# Substitutions in a nanobody against a ribbon-helix-helix protein

The target is a ribbon-helix-helix domain-containing protein.

Target sequence: MCEVFVRQDPRRYEPVTRKLRLNGQSTSIRLEQAFWDILDEIAISEGQTTPGFLSTLQSEVLELEGEPVNFTSLLRCACLVQLELRGRGGQDFRDAARQVAQAA

Starting nanobody sequence: QGQLVESGGGLVQPGGSLRLSCADAGSNISDYDYGWYRQAPGKERELVARIFTNGRIGYADFVKGRFTISRDNAKSTLYLQMNSLKPEDTAMYYCAKRPEYGDYDEDQYWGQGTRVTVSA

Modelled complex:
Amino acid sequence: MCEVFVRQDPRRYEPVTRKLRLNGQSTSIRLEQAFWDILDEIAISEGQTTPGFLSTLQSEVLELEGEPVNFTSLLRCACLVQLELRGRGGQDFRDAARQVAQAA
Amino acid sequence: QGQLVESGGGLVQPGGSLRLSCADAGSNISDYDYGWYRQAPGKERELVARIFTNGRIGYADFVKGRFTISRDNAKSTLYLQMNSLKPEDTAMYYCAKRPEYGDYDEDQYWGQGTRVTVSA
Repeated sequence: MCEVFVRQDPRRYEPVTRKLRLNGQSTSIRLEQAFWDILDEIAISEGQTTPGFLSTLQSEVLELEGEPVNFTSLLRCACLVQLELRGRGGQDFRDAARQVAQAA
Repeated sequence: QGQLVESGGGLVQPGGSLRLSCADAGSNISDYDYGWYRQAPGKERELVARIFTNGRIGYADFVKGRFTISRDNAKSTLYLQMNSLKPEDTAMYYCAKRPEYGDYDEDQYWGQGTRVTVSA
């Protein structure tokens, strides 16, 4: 079973720093390429640019928590949530999105 | 640095098809990330499809299954095949090219746009 993990393309876990403008502020975010790929996919699926999606996420987290969080840690975990939702199929994702819209 | 030139827009009936082109003359089109964006009257510009240097392709959910992005390196041209068009697809369509440095979207080069109108 370790063979699956060790034989992955090394570029997937190469750190990549992107300089982004989030909510009007320049920031640098360093994530492994595999996480950037997932974040780009999420943003595209919603018709957003990656900085636009990240800005929205940053604002929503601050509103919910009332204070800043470790944003890089949040982004890695968001990627894991995305993979979990896709692994359960599209039905679970649609149900979660519907419930959020109803609570609004 | 060349200018991006979109073409292929026009008037089409619902259910019809159009193929948009974006010429980036003089560029090795495989070396850059490209995207198609659209902006309907009164709405913000939104990303429709993107193709990355590593060949990954992404689509917005609102066009998934209907639109196909592709490129022809010999012609330095990006395409957007648009099938099963709906009135909601009416917009100005823009192609964009990300430079080698900086933010993917903040520093993009834009074309002039081509108009797509879907109506009876």

Every structure here is computed, and every effect comes from comparing predicted interfaces, not from measurement.

## CDR2 and CDR3 along the target's helices

The first step tries Gly58→Leu (numbering is sequential along each chain), and the prediction is a probable impairment. In the starting design, our baseline, this CDR2 glycine only grazes the target's Ile44. With leucine, the nanobody cannot be placed reliably on the target, so there are no new contacts to explain the loss.

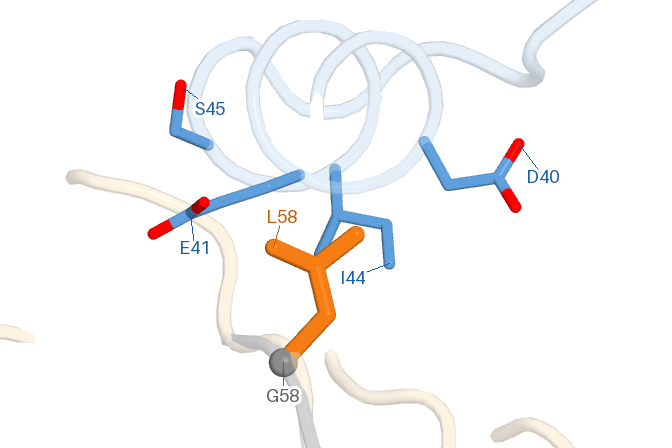
Gly58→Leu laid onto the baseline pose near target Asp40, Glu41, Ile44 and Ser45, with the old residue gray, the new one orange and the target's residues blue. These views use one predicted model apiece and draw its polar contacts as dashes; the text goes by what most predictions agree on, which may be fewer bonds.

Computed against the baseline, Asp105→Met is negative for binding. This CDR3 aspartate hydrogen-bonds to the target's Thr49 and rests against Pro51, whereas the variant has no dependable pose. Methionine lacks the carboxylate, which suggests that the position needs a polar or charged group.

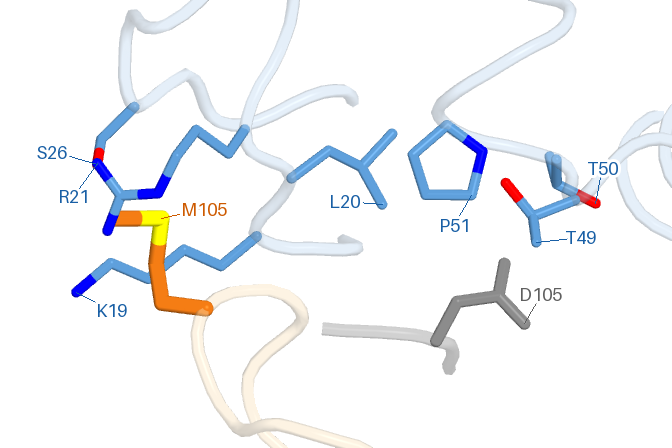
Asp105→Met on the baseline pose, with target residues including Thr49 and Pro51.

Next comes Arg50→Lys/Tyr59→Asp/Asp105→Lys, predicted to reduce binding. In the baseline's CDR2, Arg50 leans on the target's Ile44, and Tyr59 brushes Ile44 and Ser45. No convincing complex emerges for the variant. Reversing the charge at 105 is a plausible cause, but this step cannot separate the three substitutions.

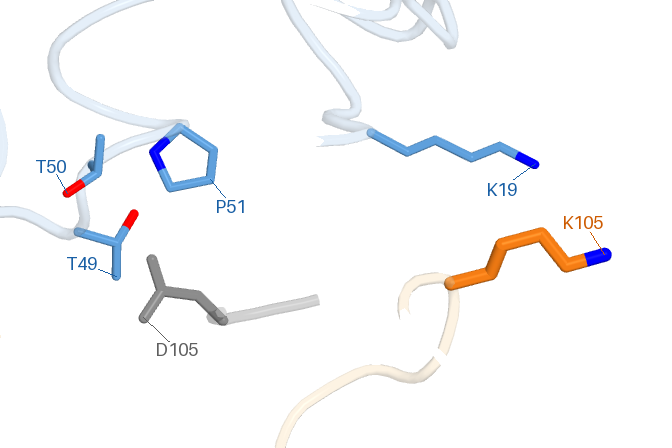
Asp105→Lys on the baseline pose, with target Lys19, Thr49, Thr50 and Pro51.

When Gly102→Gln/Asp103→Phe/Asp105→Tyr is introduced, the modelled complex is weaker. Both CDR3 aspartates lie against the target's Pro51 in the baseline. Aromatic rings often stack well on proline, yet here the pose becomes uncertain, perhaps through added bulk or lost negative charge.

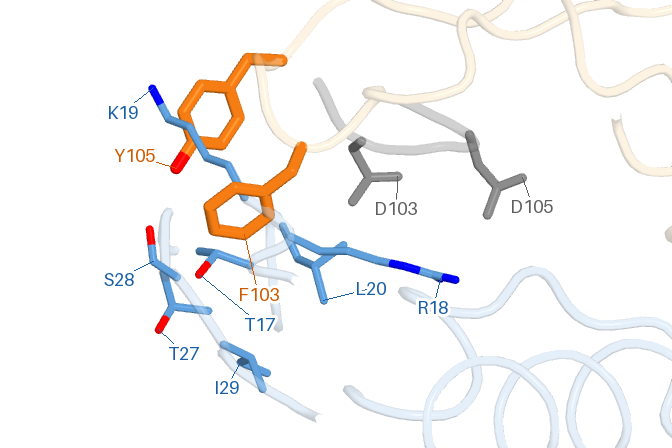
Asp103→Phe and Asp105→Tyr on the baseline pose, with target residues including Arg18, Lys19 and Leu20.

For Arg56→His, the prediction is a probable impairment. Arg56, in CDR2, lies against the target's Asp37, forming a salt bridge and a hydrogen bond to its backbone. Histidine is shorter and mostly uncharged, so it probably cannot do the same, and the variant's placement is unresolved. The starting design remains the baseline.

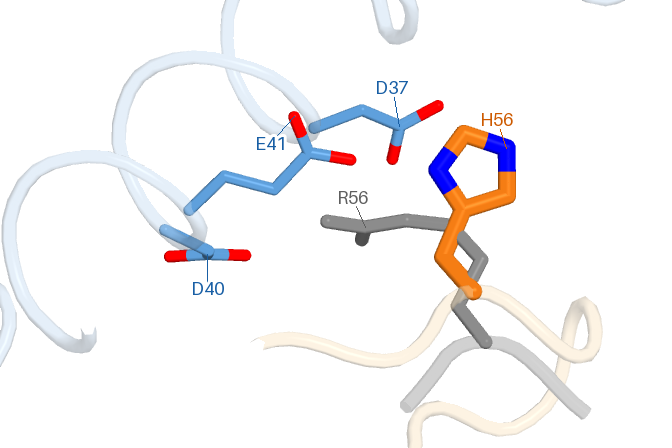
Arg56→His beside target Asp37, Asp40 and Glu41.

## The CDR3 loop and its surroundings

Computed against the baseline, Tyr101→Asp is strongly positive for binding, and it is carried forward. Neither residue at this CDR3 position keeps a steady contact with the target, so the differences lie elsewhere. The binder's Asp105 gains a salt bridge with Arg18 and a backbone-to-backbone hydrogen bond with Lys19, both on a target strand. Meanwhile the binder's Arg56 loses its hydrogen bond to the Asp37 backbone and comes near the like-charged Arg18.

One inference is that the extra acid, or the removal of the ring, lets CDR3 settle against this basic strand. A residue can matter without touching the target.

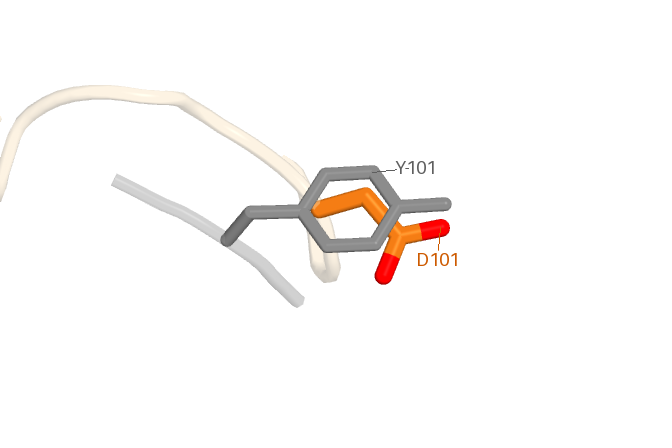
Tyr101→Asp, with no target residue close enough to draw.

The next step is Phe52→Met, predicted to reduce binding greatly. The CDR2 phenylalanine sits against Asp40 and Ile44 on a target helix, while the variant finds no reliable placement. Methionine is also hydrophobic, so the ring's shape and rigidity may be what counts.

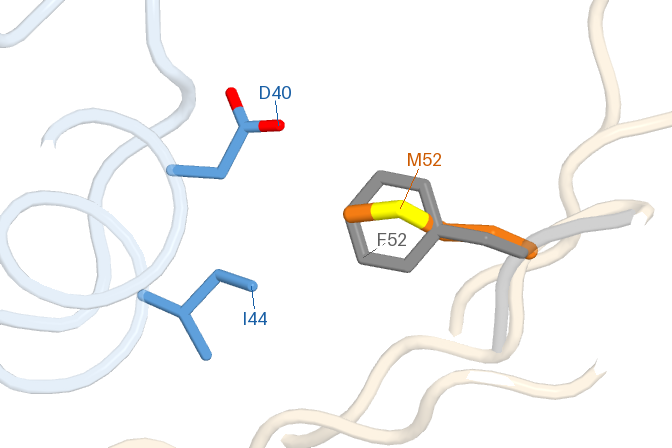
Phe52→Met on the baseline pose, with target Asp40 and Ile44.

When Ile57→Thr/Gly102→Asp/Gln108→Leu is introduced, the modelled complex is about as tight as before, and the baseline stays. Positions 57 and 108 make no lasting contact either way, and the new Asp102 just reaches the target's Lys19. The binder's Asp103 takes over from Asp105 both the Arg18 salt bridge and the Lys19 backbone bond. Its Arg50 gains a hydrogen bond to the target's Thr50, while its Phe52 leaves Ile44. These gains and losses appear to cancel.

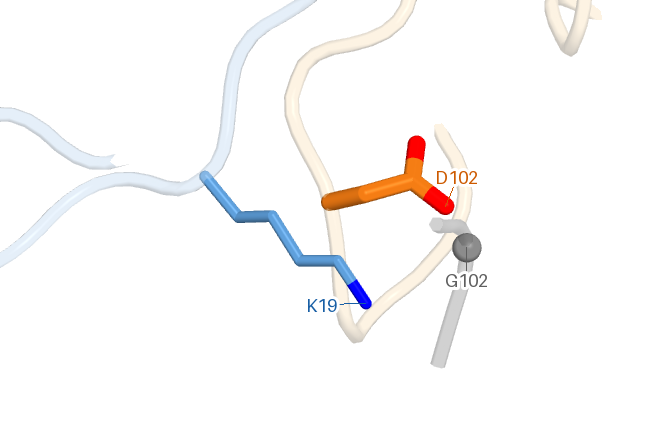
Gly102→Asp beside target Lys19, with the old binder laid onto the new pose.

For Ile29→Leu/Pro99→Trp/Tyr104→Phe, the prediction is a large impairment. Of these, only Tyr104 in CDR3 engages the target, lying along Lys19, Leu20 and Arg21 and hydrogen-bonding to Ser26. The variant has no trustworthy pose. Losing the hydroxyl could be responsible, but so could altering CDR1 at 29 or replacing the loop-stiffening proline with a bulky tryptophan.

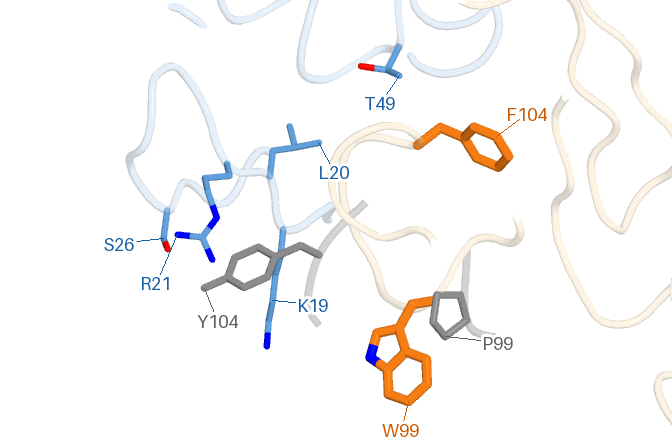
Tyr104→Phe and Pro99→Trp on the baseline pose, with target Lys19, Leu20, Arg21, Ser26 and Thr49.

Computed against the baseline, Ser30→Thr/Arg98→Pro/Gln108→Leu is strongly negative for binding. None of the original residues touches the target consistently, and the variant cannot be positioned with confidence, so contacts do not explain the result. Proline restricts the backbone and might distort the base of CDR3, though it is not tested alone.

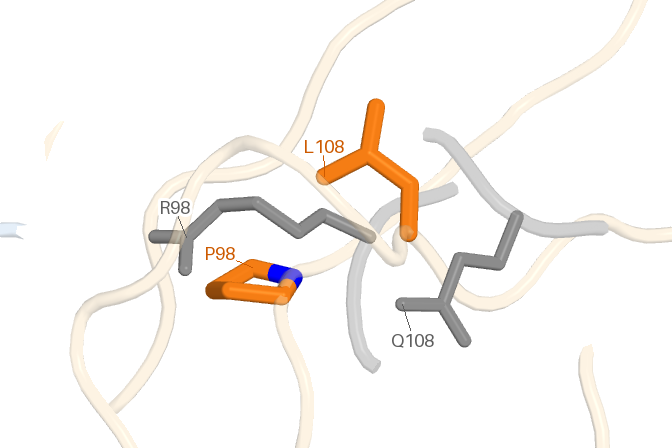
Gln108→Leu and Arg98→Pro, with no target residue near enough to show.

Next is Asn28→Ile/Pro99→Ile/Glu100→Asp, predicted to do little to binding, and it is not kept. These CDR1 and CDR3 positions have no steady target contact before or after. The binder's Arg56 is no longer close to the target's Arg18, with no evident net benefit. Proline is apparently dispensable at 99, at least in this combination.

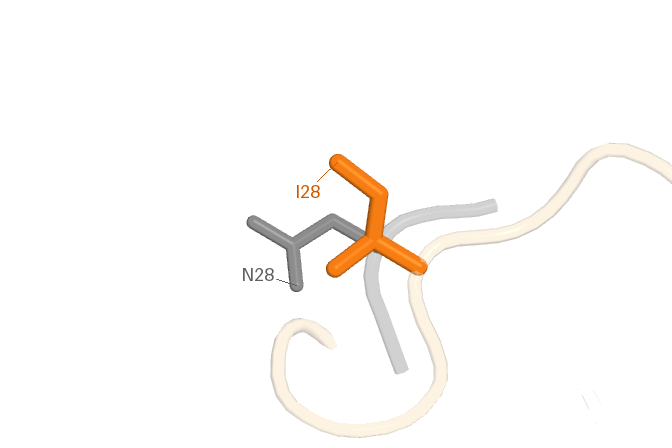
Asn28→Ile, with no target residue within drawing range.

## CDR2 near the target's Ile44

When Tyr59→Asp is introduced alone, the modelled complex is essentially no different in strength, and tyrosine stays. Either side chain only skims the target's Ile44 and Ser45. This tolerance suggests that the earlier loss involving Tyr59→Asp came from the accompanying lysines, although the baseline has since changed.

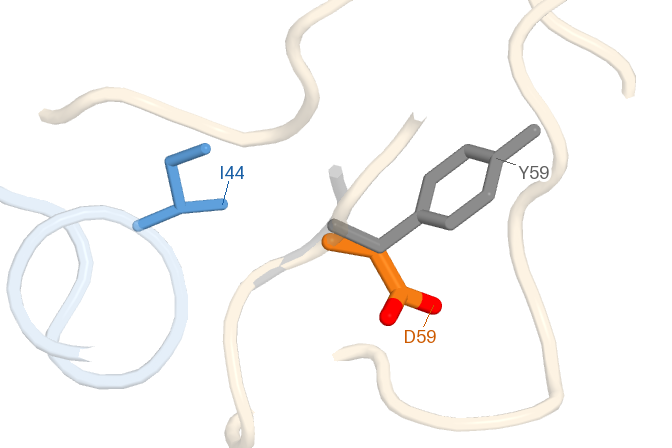
Tyr59→Asp beside target Ile44.

For Asn54→Asp/Gly58→Leu/Gly102→Ser, the prediction is a probable improvement, and all three join the baseline. Positions 54 and 102 stay out of steady contact, but Leu58 nestles against the target's Asp40, Glu41 and Ile44, where glycine hardly reached. The binder's framework Leu47 shifts its packing from Gly47 to Thr49 on the target, and its Phe52 gives up Ile44.

Leucine covering the helix is a tempting explanation, yet the same substitution fared worse alone in the first step. Its value seems to depend on context, perhaps on Asp101 or on the two substitutions made with it.

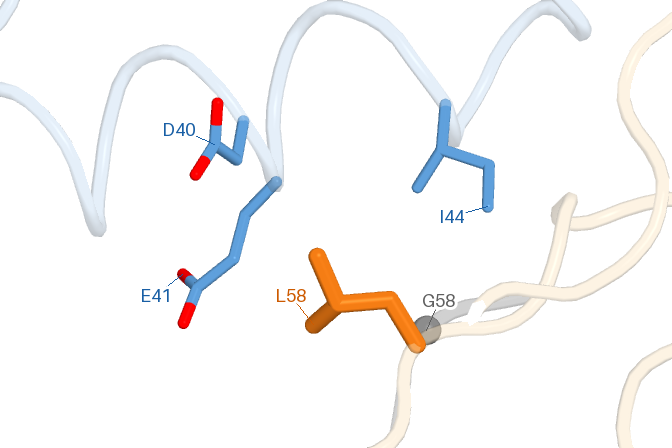
Gly58→Leu with target Asp40, Glu41 and Ile44.

## The basic strand and the acidic helix

Computed against this baseline, Tyr104→Ala is strongly negative for binding. The tyrosine spans the target's Lys19, Leu20 and Arg21, and without it no clear pose emerges. Lysine and arginine have long nonpolar stems that suit an aromatic ring, and alanine's methyl group is probably too small to cover them.

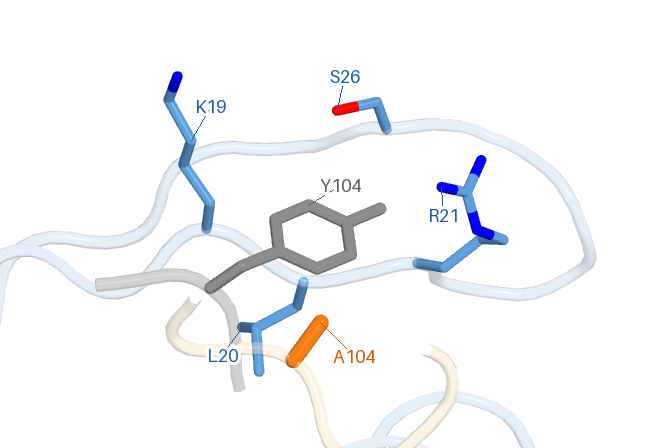
Tyr104→Ala on the baseline pose, with target Lys19, Leu20, Arg21 and Ser26.

The next step, Arg56→Asn/Asp103→Lys/Glu106→Arg, is predicted to reduce binding sharply. In the baseline, Arg56 forms salt bridges with the target's Asp37 and Asp40, Glu106 pairs with its Arg21, and Asp103 lightly touches its Lys19. The variant, whose placement is uncertain, removes a positive charge facing acids and puts positive charges near bases. Mismatched charge is the likely cause, though no single substitution can be blamed.

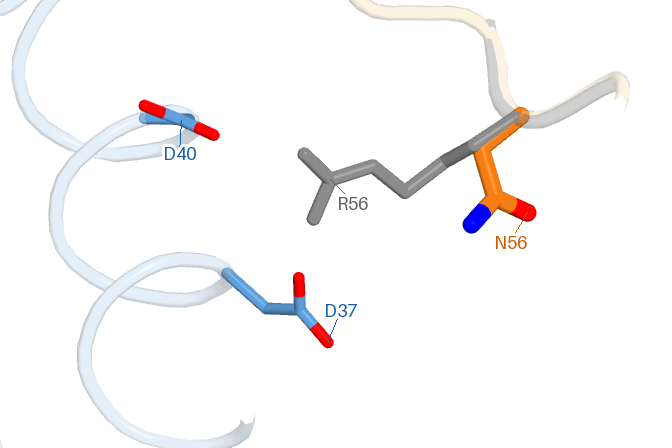
Arg56→Asn on the baseline pose, with target Asp37 and Asp40.

When Arg50→Leu is introduced, the modelled complex is much weaker. Arg50 makes only glancing contact with the target's Ile44, which does not explain why the variant loses a reliable pose. The arginine may instead support the nanobody's own loops.

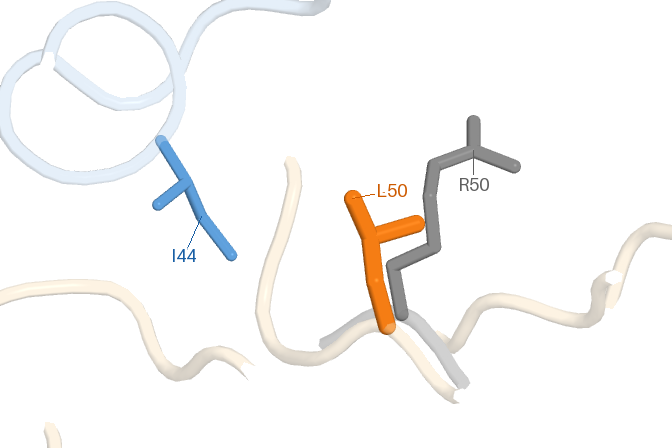
Arg50→Leu beside target Ile44.

For Arg56→Pro, the prediction is a large impairment. Proline cannot replace the salt bridges to the target's Asp37 and Asp40, it may also bend CDR2, and the variant has no settled pose. Histidine, asparagine and proline all lack arginine's long, charged side chain, a plausible common reason for the losses in those steps.

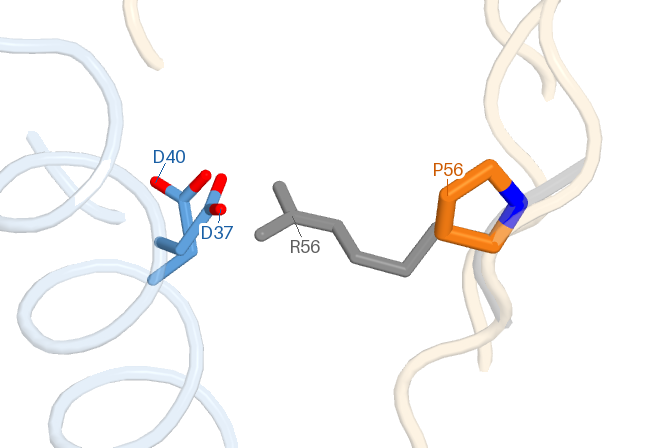
Arg56→Pro on the baseline pose, with target Asp37 and Asp40.

## The whole interface

The best design of the series carries Asn54→Asp/Gly58→Leu/Tyr101→Asp/Gly102→Ser. It is predicted to bind far better than the start, with moderate confidence in its modelled interface.

Final sequence: QGQLVESGGGLVQPGGSLRLSCADAGSNISDYDYGWYRQAPGKERELVARIFTDGRILYADFVKGRFTISRDNAKSTLYLQMNSLKPEDTAMYYCAKRPEDSDYDEDQYWGQGTRVTVSA

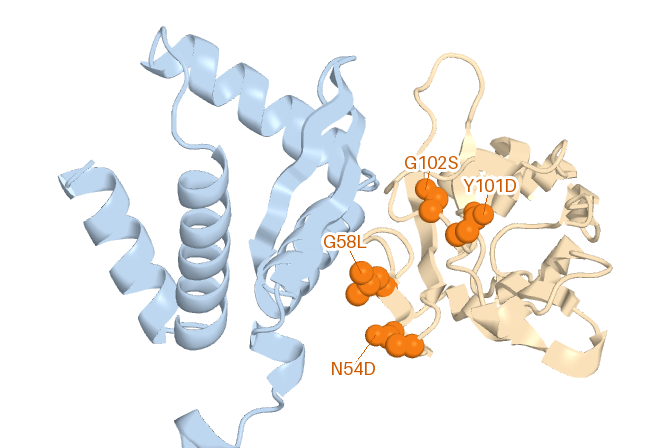
The final complex, with the target pale blue, the binder pale orange and the side chains that differ from the start as orange spheres.

Along the target's basic strand, the predictions favor an acidic CDR3 with tyrosine at 104. The binder's Asp105 pairs with Arg18 and bonds to the Lys19 backbone, while its Glu106 pairs with Arg21. Aspartate at 101 appears to help indirectly.

On the target's acidic helix, they favor arginine at 56 to reach Asp37 and Asp40 and, in the final context, leucine at 58 against Ile44. The binder's Phe52 and Arg50 are worth keeping, although their final contacts do not show why. The framework covers the helix end and the following loop, target Ile44 to Thr49, through the largely nonpolar Tyr37, Leu47, Ala60 and Phe62 and through backbone hydrogen bonds from Leu47 and Asp61.

The predictions argue against turning CDR3's acids into basic or bulky nonpolar residues, shrinking Tyr104 or replacing Arg56. They also warn against assuming that a residue with little target contact is free to change.